Q: A phenylalanine on a helix of the DUF86 domain-containing protein from unclassified Devosia lies in the site this nanobody is modelled against.

Target: MIDERLAVYLDVMKDASAHAMAFVEGLSKDEFLRDEKTKAAVAMCFIRIGEGTARIEQRLPDFIAGHPDWPWNEIRAMRNRSAHDYEQLNFDTIWVTLHTSVPRLYALIDALGPLDPRDHSGS

Starting nanobody: QVQLQESGGGLVEAGGSLRLSCLGSGLIPNLLEMGWFRQAPGKEREFVASINGIWGTTNYADSVKGRFTISRDNAKNTVYLQMSSLKPEDTAVYYCAGRDHRSRRVWGQGTQVTVSS

Predicted structure:
Amino acid sequence: MIDERLAVYLDVMKDASAHAMAFVEGLSKDEFLRDEKTKAAVAMCFIRIGEGTARIEQRLPDFIAGHPDWPWNEIRAMRNRSAHDYEQLNFDTIWVTLHTSVPRLYALIDALGPLDPRDHSGS
Amino acid sequence: QVQLQESGGGLVEAGGSLRLSCLGSGLIPNLLEMGWFRQAPGKEREFVASINGIWGTTNYADSVKGRFTISRDNAKNTVYLQMSSLKPEDTAVYYCAGRDHRSRRVWGQGTQVTVSS
């Protein structure tokens, strides 16, 4: 049985992960690095993932402790600390993260099952 | 297979400055987090500073705030530690550390910083 707050946080993170993967589908790394609109969209997805993680850490630390095999360090690394530093973002690191930590996070959340039964019916 | 190589250590008088560099190399050169730790003789290794590999956000130990600055050069996969107003208490081996996309901790070999009074 999932806490309602946890379900909201995880659903936002799952949605943001899915969007980030969809936005770069079919792009090469060089195409991504030249695509300012897609880079901005992906950065926003990382902000959403990081905010969800911060809420879980703050309000639901037992979930963190109960899932030591989840890649919390990688997920924390997605947390945005400053929006005015957009031009300083490391988009090479973001590209690697899109193809490693993001799909892992999506799969881990998806394995928990429906987070809101009214919004999800099988996946 | 990420490797970290420190440079810039040495002997400096109290009140002086040094700049340490940490070059990351290997198959996955872009680490999620990079930072510096230090270990004085007979003491435990302690945190000094870190920088987030994606956002560039920094964090510092209280003992070095206002005197040390961590920064990065994205193009070179290099992290710097600018140390100013050095004190004899800053004498230590300084280690660069990183965290890859599998949460594995990577350490450099260390570089000696000696601050004479």

How do they meet?

A: That residue is target F46, and binder I54 in CDR2 rests against it, with binder W55 alongside. CDR1 touches target E74, A77 and T93, while CDR3 reaches target N73, E74, V96 and T97. Every structure and outcome here is computed, not measured.

Q: Each step mutates the best binder so far, the parent. What does W55G do?

A: Predicted affinity is lower. The tryptophan lies against target I47, M78, R79, N80 and L89 and hydrogen bonds to the target backbone at M78 and R79. Glycine has no side chain to cover that surface, which probably explains why the variant cannot be placed reliably.

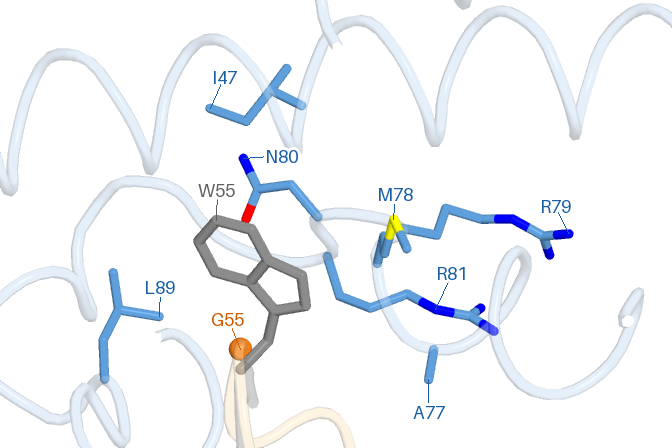
W55G near target I47, M78 and L89, with the old side chain gray, the new residue orange and the target blue. Each close-up shows one of several predicted models, with close polar atoms joined by dashes; a bond that most other predictions lack is treated as absent in the text.

Q: And W55R, together with N30V in CDR1 and R102S in CDR3?

A: This is a poorer predicted binder, with an uncertain orientation. In the parent, N30 touches target T93 and R102 grazes target E74 and R104. Flexible, charged arginine may be a poor substitute for the flat indole, though the other mutations could contribute.

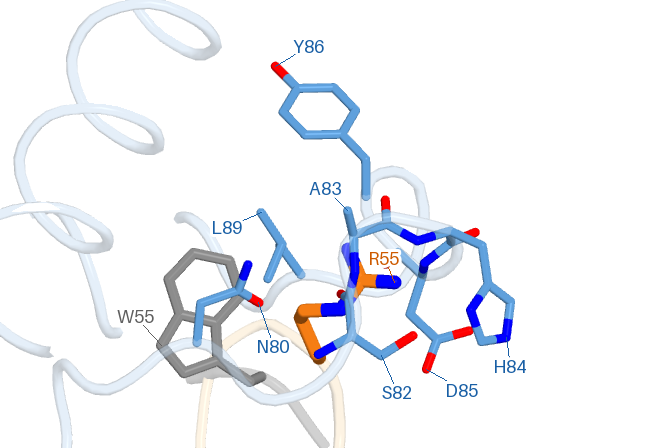
W55R laid onto the parent's pose, beside target N80, S82 and L89.

Q: What about G56Q in CDR2 with R102F?

A: The pair outperforms the parent in silico and is carried forward. G56 has no steady contact, whereas Q56 hydrogen bonds to the backbone of target Q88 and leans on target N90. F102 settles against target T100, and binder H101 gains a hydrogen bond to target T97. Either the added polar reach or the aromatic packing could be responsible.

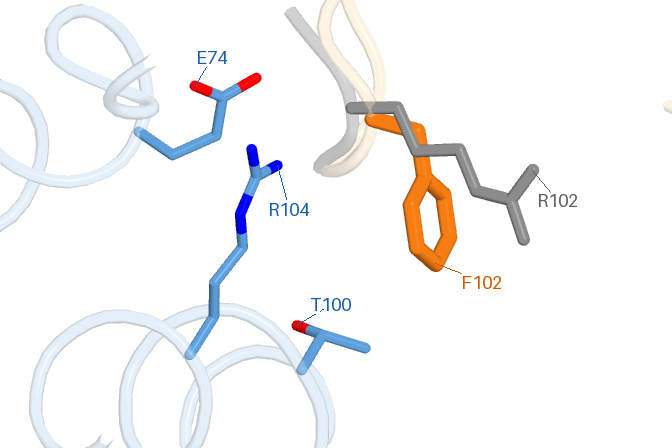
R102F among target E74, T100 and R104.

Q: How do L32S in CDR1 and I54L fare?

A: Predicted affinity is far lower, and no dependable complex emerges. L32 normally covers target E74 and A77, while I54 nestles among target F46, A77, M78, T93, I94 and T97. Serine removes nonpolar bulk and leucine moves a branch point, so either might spoil the fit.

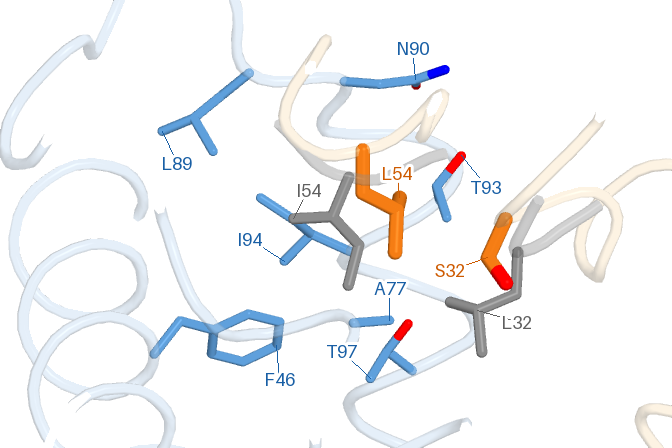
I54L and L32S on the parent's pose, with target F46, A77 and I94.

Q: What follows from P29N in CDR1, plus S103N and R105Y in CDR3?

A: A better predicted binder, which becomes the parent. Unlike the proline, N29 engages the target, hydrogen bonding to N90, touching D92 and bonding through its backbone to T93. N103 trades serine's side-chain bond to target E74 for one to target N73, keeping its backbone bond to E74. The binder's G53 backbone also bonds to target N90. Position 105 has no steady contact before or after, so the new polar links are the likelier cause.

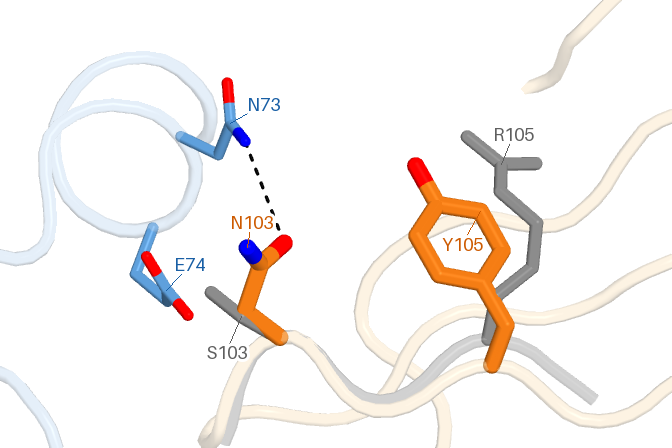
S103N and R105Y with target N73 and E74.

Q: Suppose Q56G and T57R in CDR2 come with H101L in CDR3?

A: That variant badly underperforms in silico and has no trustworthy placement. It removes the side chains that bond to target Q88 and T97, and puts a long cation where T57 only brushes target R81 and H84. Their separate costs are unresolved here.

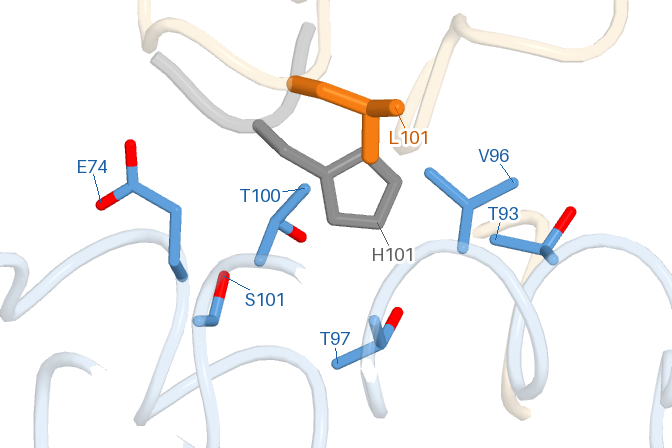
H101L overlaid on the parent's pose, near target V96, T97 and T100.

Q: What happens with N30L, G53I and F102M?

A: Predicted affinity is much lower, with the arrangement left uncertain. In the parent, N30 skims target V96, F102 meets target T100, and G53's backbone bonds to target N90. A branched side chain at 53 could crowd that close approach, although it is not tested alone.

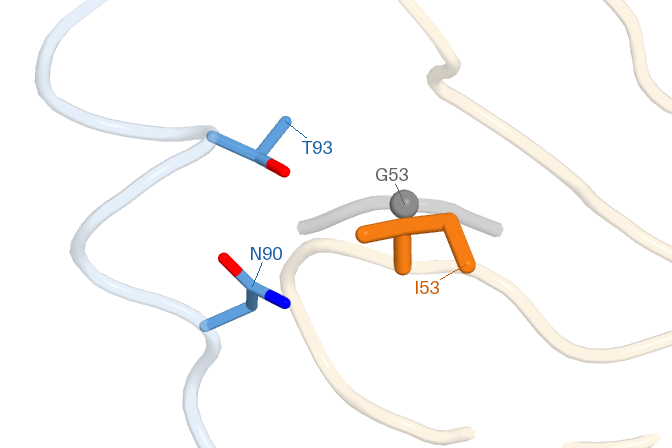
G53I beside target N90 and T93.

Q: And H101L by itself?

A: It is a far poorer predicted binder, lacking a reliable pose. Histidine lies against target V96 and T97 and hydrogen bonds to the latter. Leucine offers similar bulk but cannot make that bond, suggesting that this spot needs the ring's polarity or flat shape.

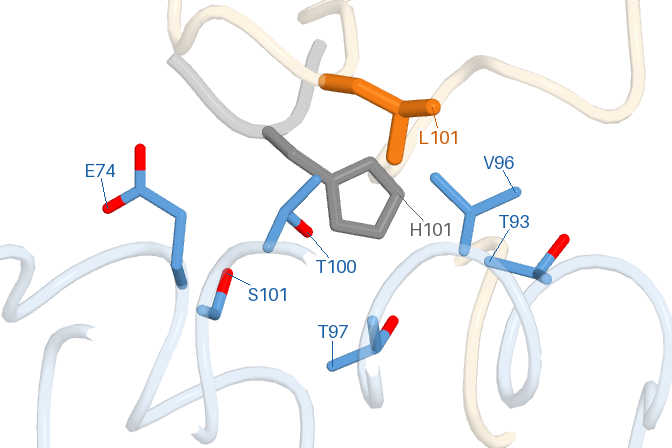
H101L on the parent's pose, facing target T93, V96 and T97.

Q: What do G53S and W55F give?

A: Much lower predicted affinity, and no clear docking arrangement. Phenylalanine stays aromatic but is smaller and lacks the indole NH, the likely donor to target M78's backbone. Serine might also disturb the binder's backbone next to target N90.

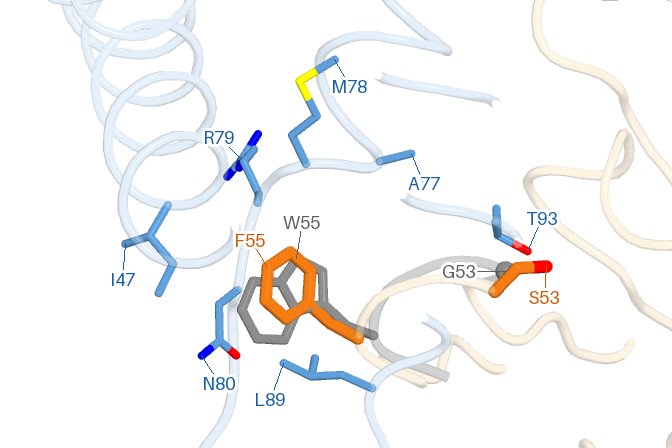
W55F and G53S with target I47, M78, L89 and T93.

Q: How about L32P, G53A and T57S?

A: Together they underperform heavily in silico, leaving the pose in doubt. Proline shortens the side chain facing target E74 and A77 and constrains CDR1, while alanine adds bulk near target N90. Both seem likelier causes than the change at peripheral binder T57.

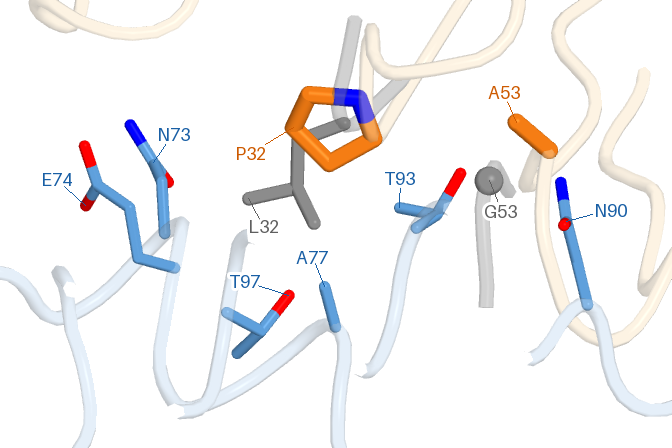
L32P and G53A laid onto the parent's pose, near target E74, A77 and N90.

Q: What is the effect of W55Y with D100N in CDR3?

A: The result is a much poorer predicted binder that cannot be positioned with confidence. Tyrosine can donate a hydrogen bond, but its geometry may not suit target M78's backbone. Binder D100 hardly meets target E74, though losing its charge could affect the loop.

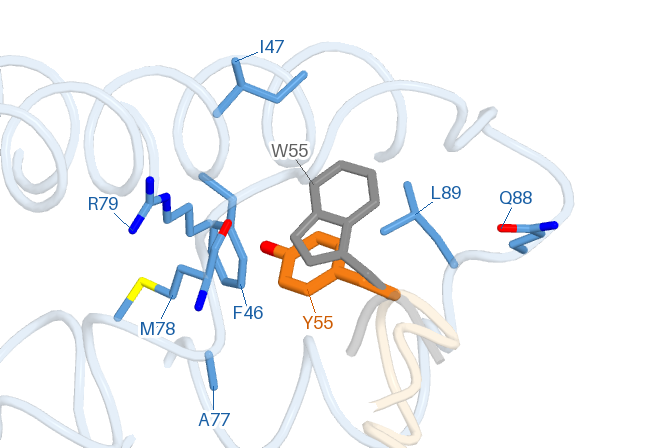
W55Y on the parent's pose, among target F46, I47, M78 and L89.

Q: And L32F alone?

A: Predicted affinity is far lower, with no convincing complex. Phenylalanine is hydrophobic like leucine, so that property appears insufficient. Its rigid ring may not fit against target E74 and A77.

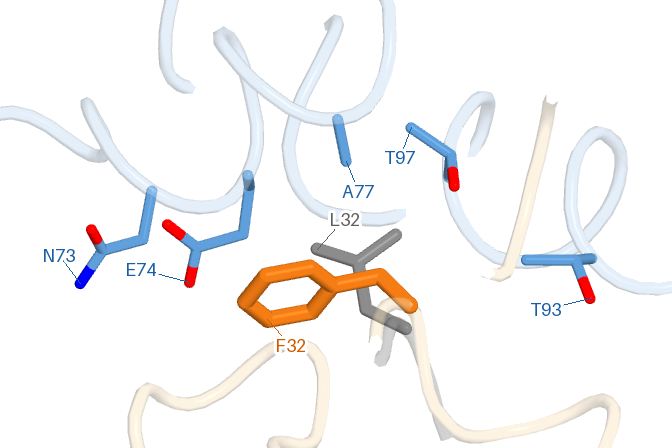
L32F beside target N73, E74 and A77.

Q: What about L31M and L32K with F102M?

A: In silico, this underperforms by a wide margin, and its placement is unsettled. L31 only grazes target T93. Lysine at 32 might seem to complement target E74, but it puts a charge where leucine also covers nonpolar target A77. Losing the ring against target T100 may matter too.

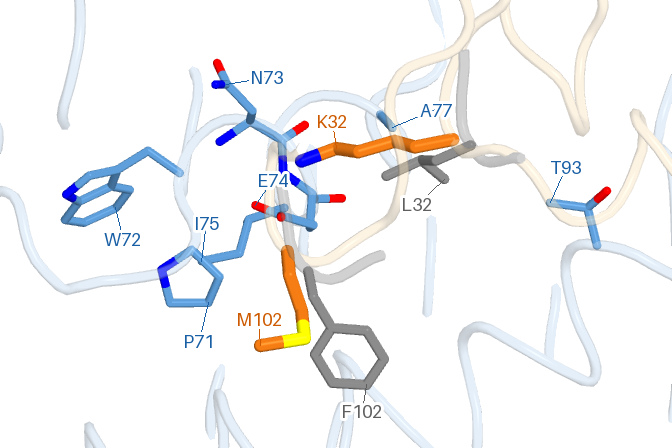
L32K and F102M overlaid on the parent's pose, with target N73, E74 and A77.

Q: How does the combination of N29S, H101L and N103D do?

A: It makes a far poorer predicted binder, again without a dependable pose. H101L is already costly alone. Serine may also fall short of target N90, and aspartate brings a negative charge close to target E74.

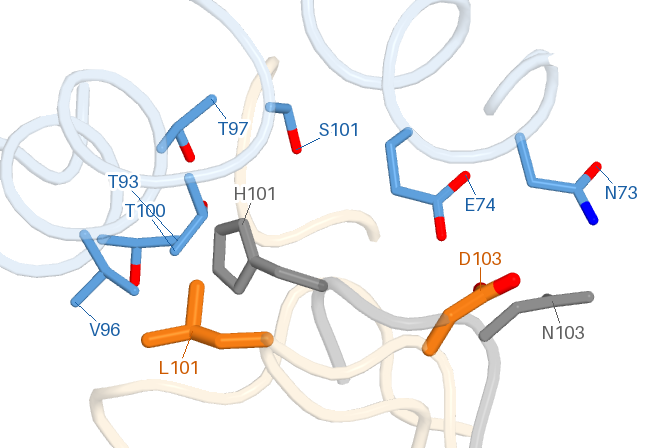
H101L and N103D on the parent's pose, near target N73, E74 and T97.

Q: What comes of G53E, W55L and T57I, all in CDR2?

A: Predicted affinity is much lower, and the contacts cannot be read reliably. Glutamate adds bulk and charge near target N90, while leucine lacks the indole's breadth and its donor for target M78. Either could outweigh the change at binder 57, on the interface's edge.

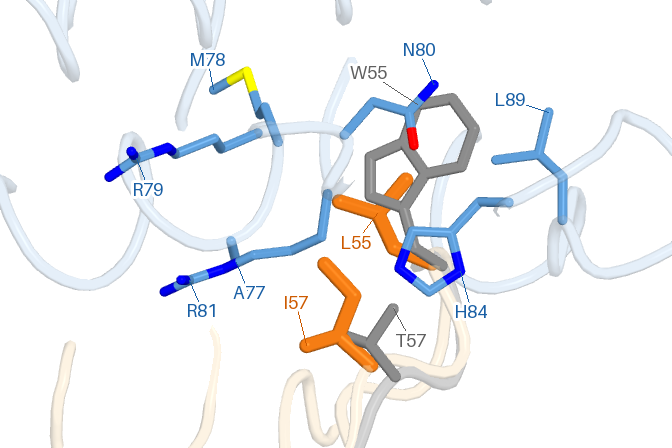
W55L and T57I laid onto the parent's pose, beside target M78, R81, H84 and L89.

Q: And R99L in CDR3?

A: It strongly outperforms the parent in silico and takes its place. Leucine touches target N73 just as arginine does, but contacts shift elsewhere. Binder W55 gains target F46, and binder N103 gains target P71 and a bond to target N73's backbone. Packing is lost between binder I54, W55 and F102 and target A77, M78 and T100, respectively. A shorter, neutral side chain may let the loops seat better, but the contacts do not clearly explain so large a gain.

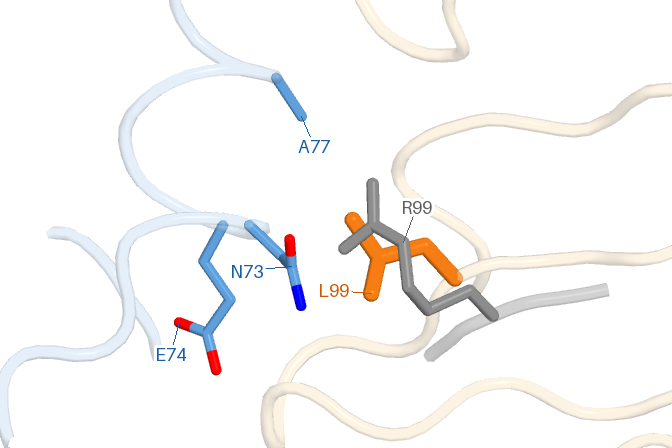
R99L beside target N73, E74 and A77.

Q: What does L32V do?

A: Predicted affinity is far lower. Valine still touches target E74 and A77, and binder I54 regains A77. However, binder W55 loses target F46, binder N103 loses target P71, and binder H101 loses a backbone bond to target R104. The shorter side chain may shift how the whole nanobody sits.

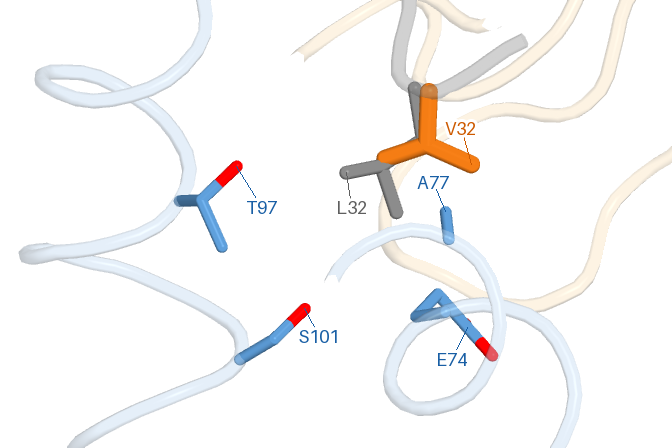
L32V with target E74, A77 and T97.

Q: What about N29A with N52S and G53A in CDR2?

A: This is a much poorer predicted binder. A29 keeps its backbone bond to target T93 but loses target N90 and D92. S52 only brushes target A77, whose backbone N52 bonds to. A53 rests on target T93 in place of glycine's backbone bonds to N90 and T93. Nearby packing also rearranges, and binder H101 loses its bond to target R104. The lost hydrogen bonds are a plausible shared cause.

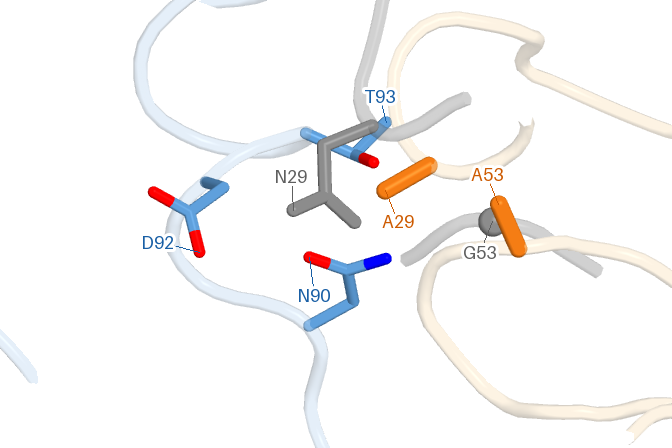
N29A and G53A near target N90, D92 and T93.

Q: Which design comes out best overall?

A: The one carrying P29N, G56Q, R99L, R102F, S103N and R105Y. Its predicted affinity is far higher than the starting nanobody's, and its interface is modelled with confidence.

Its sequence: QVQLQESGGGLVEAGGSLRLSCLGSGLINNLLEMGWFRQAPGKEREFVASINGIWQTTNYADSVKGRFTISRDNAKNTVYLQMSSLKPEDTAVYYCAGLDHFNRYVWGQGTQVTVSS

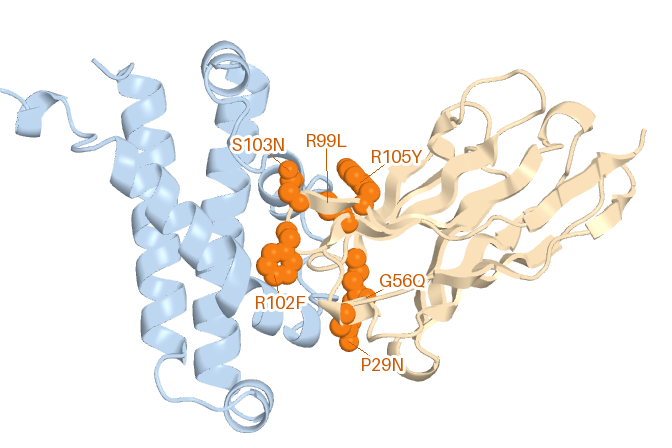
The whole final complex, with the target pale blue, the binder pale orange and side chains that differ from the start as orange spheres.

Q: So what does this target want from a binder?

A: The predictions favor a hydrophobic CDR2 center, with I54 against target F46, M78 and I94, and W55 reaching target I47 and L89 while bonding to M78's backbone. Around it they favor hydrogen bonding side chains: binder N29, N52, Q56, H101 and N103, paired respectively with target N90, A77, Q88, T97 and N73. Leucine suits binder position 32, against target E74 and A77, and is preferred to arginine at 99.

The single mutations argue against a smaller or larger hydrophobe at binder 32, removing the indole at 55, or putting leucine at 101. Keeping binder G53 and I54 and avoiding other aromatics at 55 also looks prudent, though that evidence comes only from combined mutations.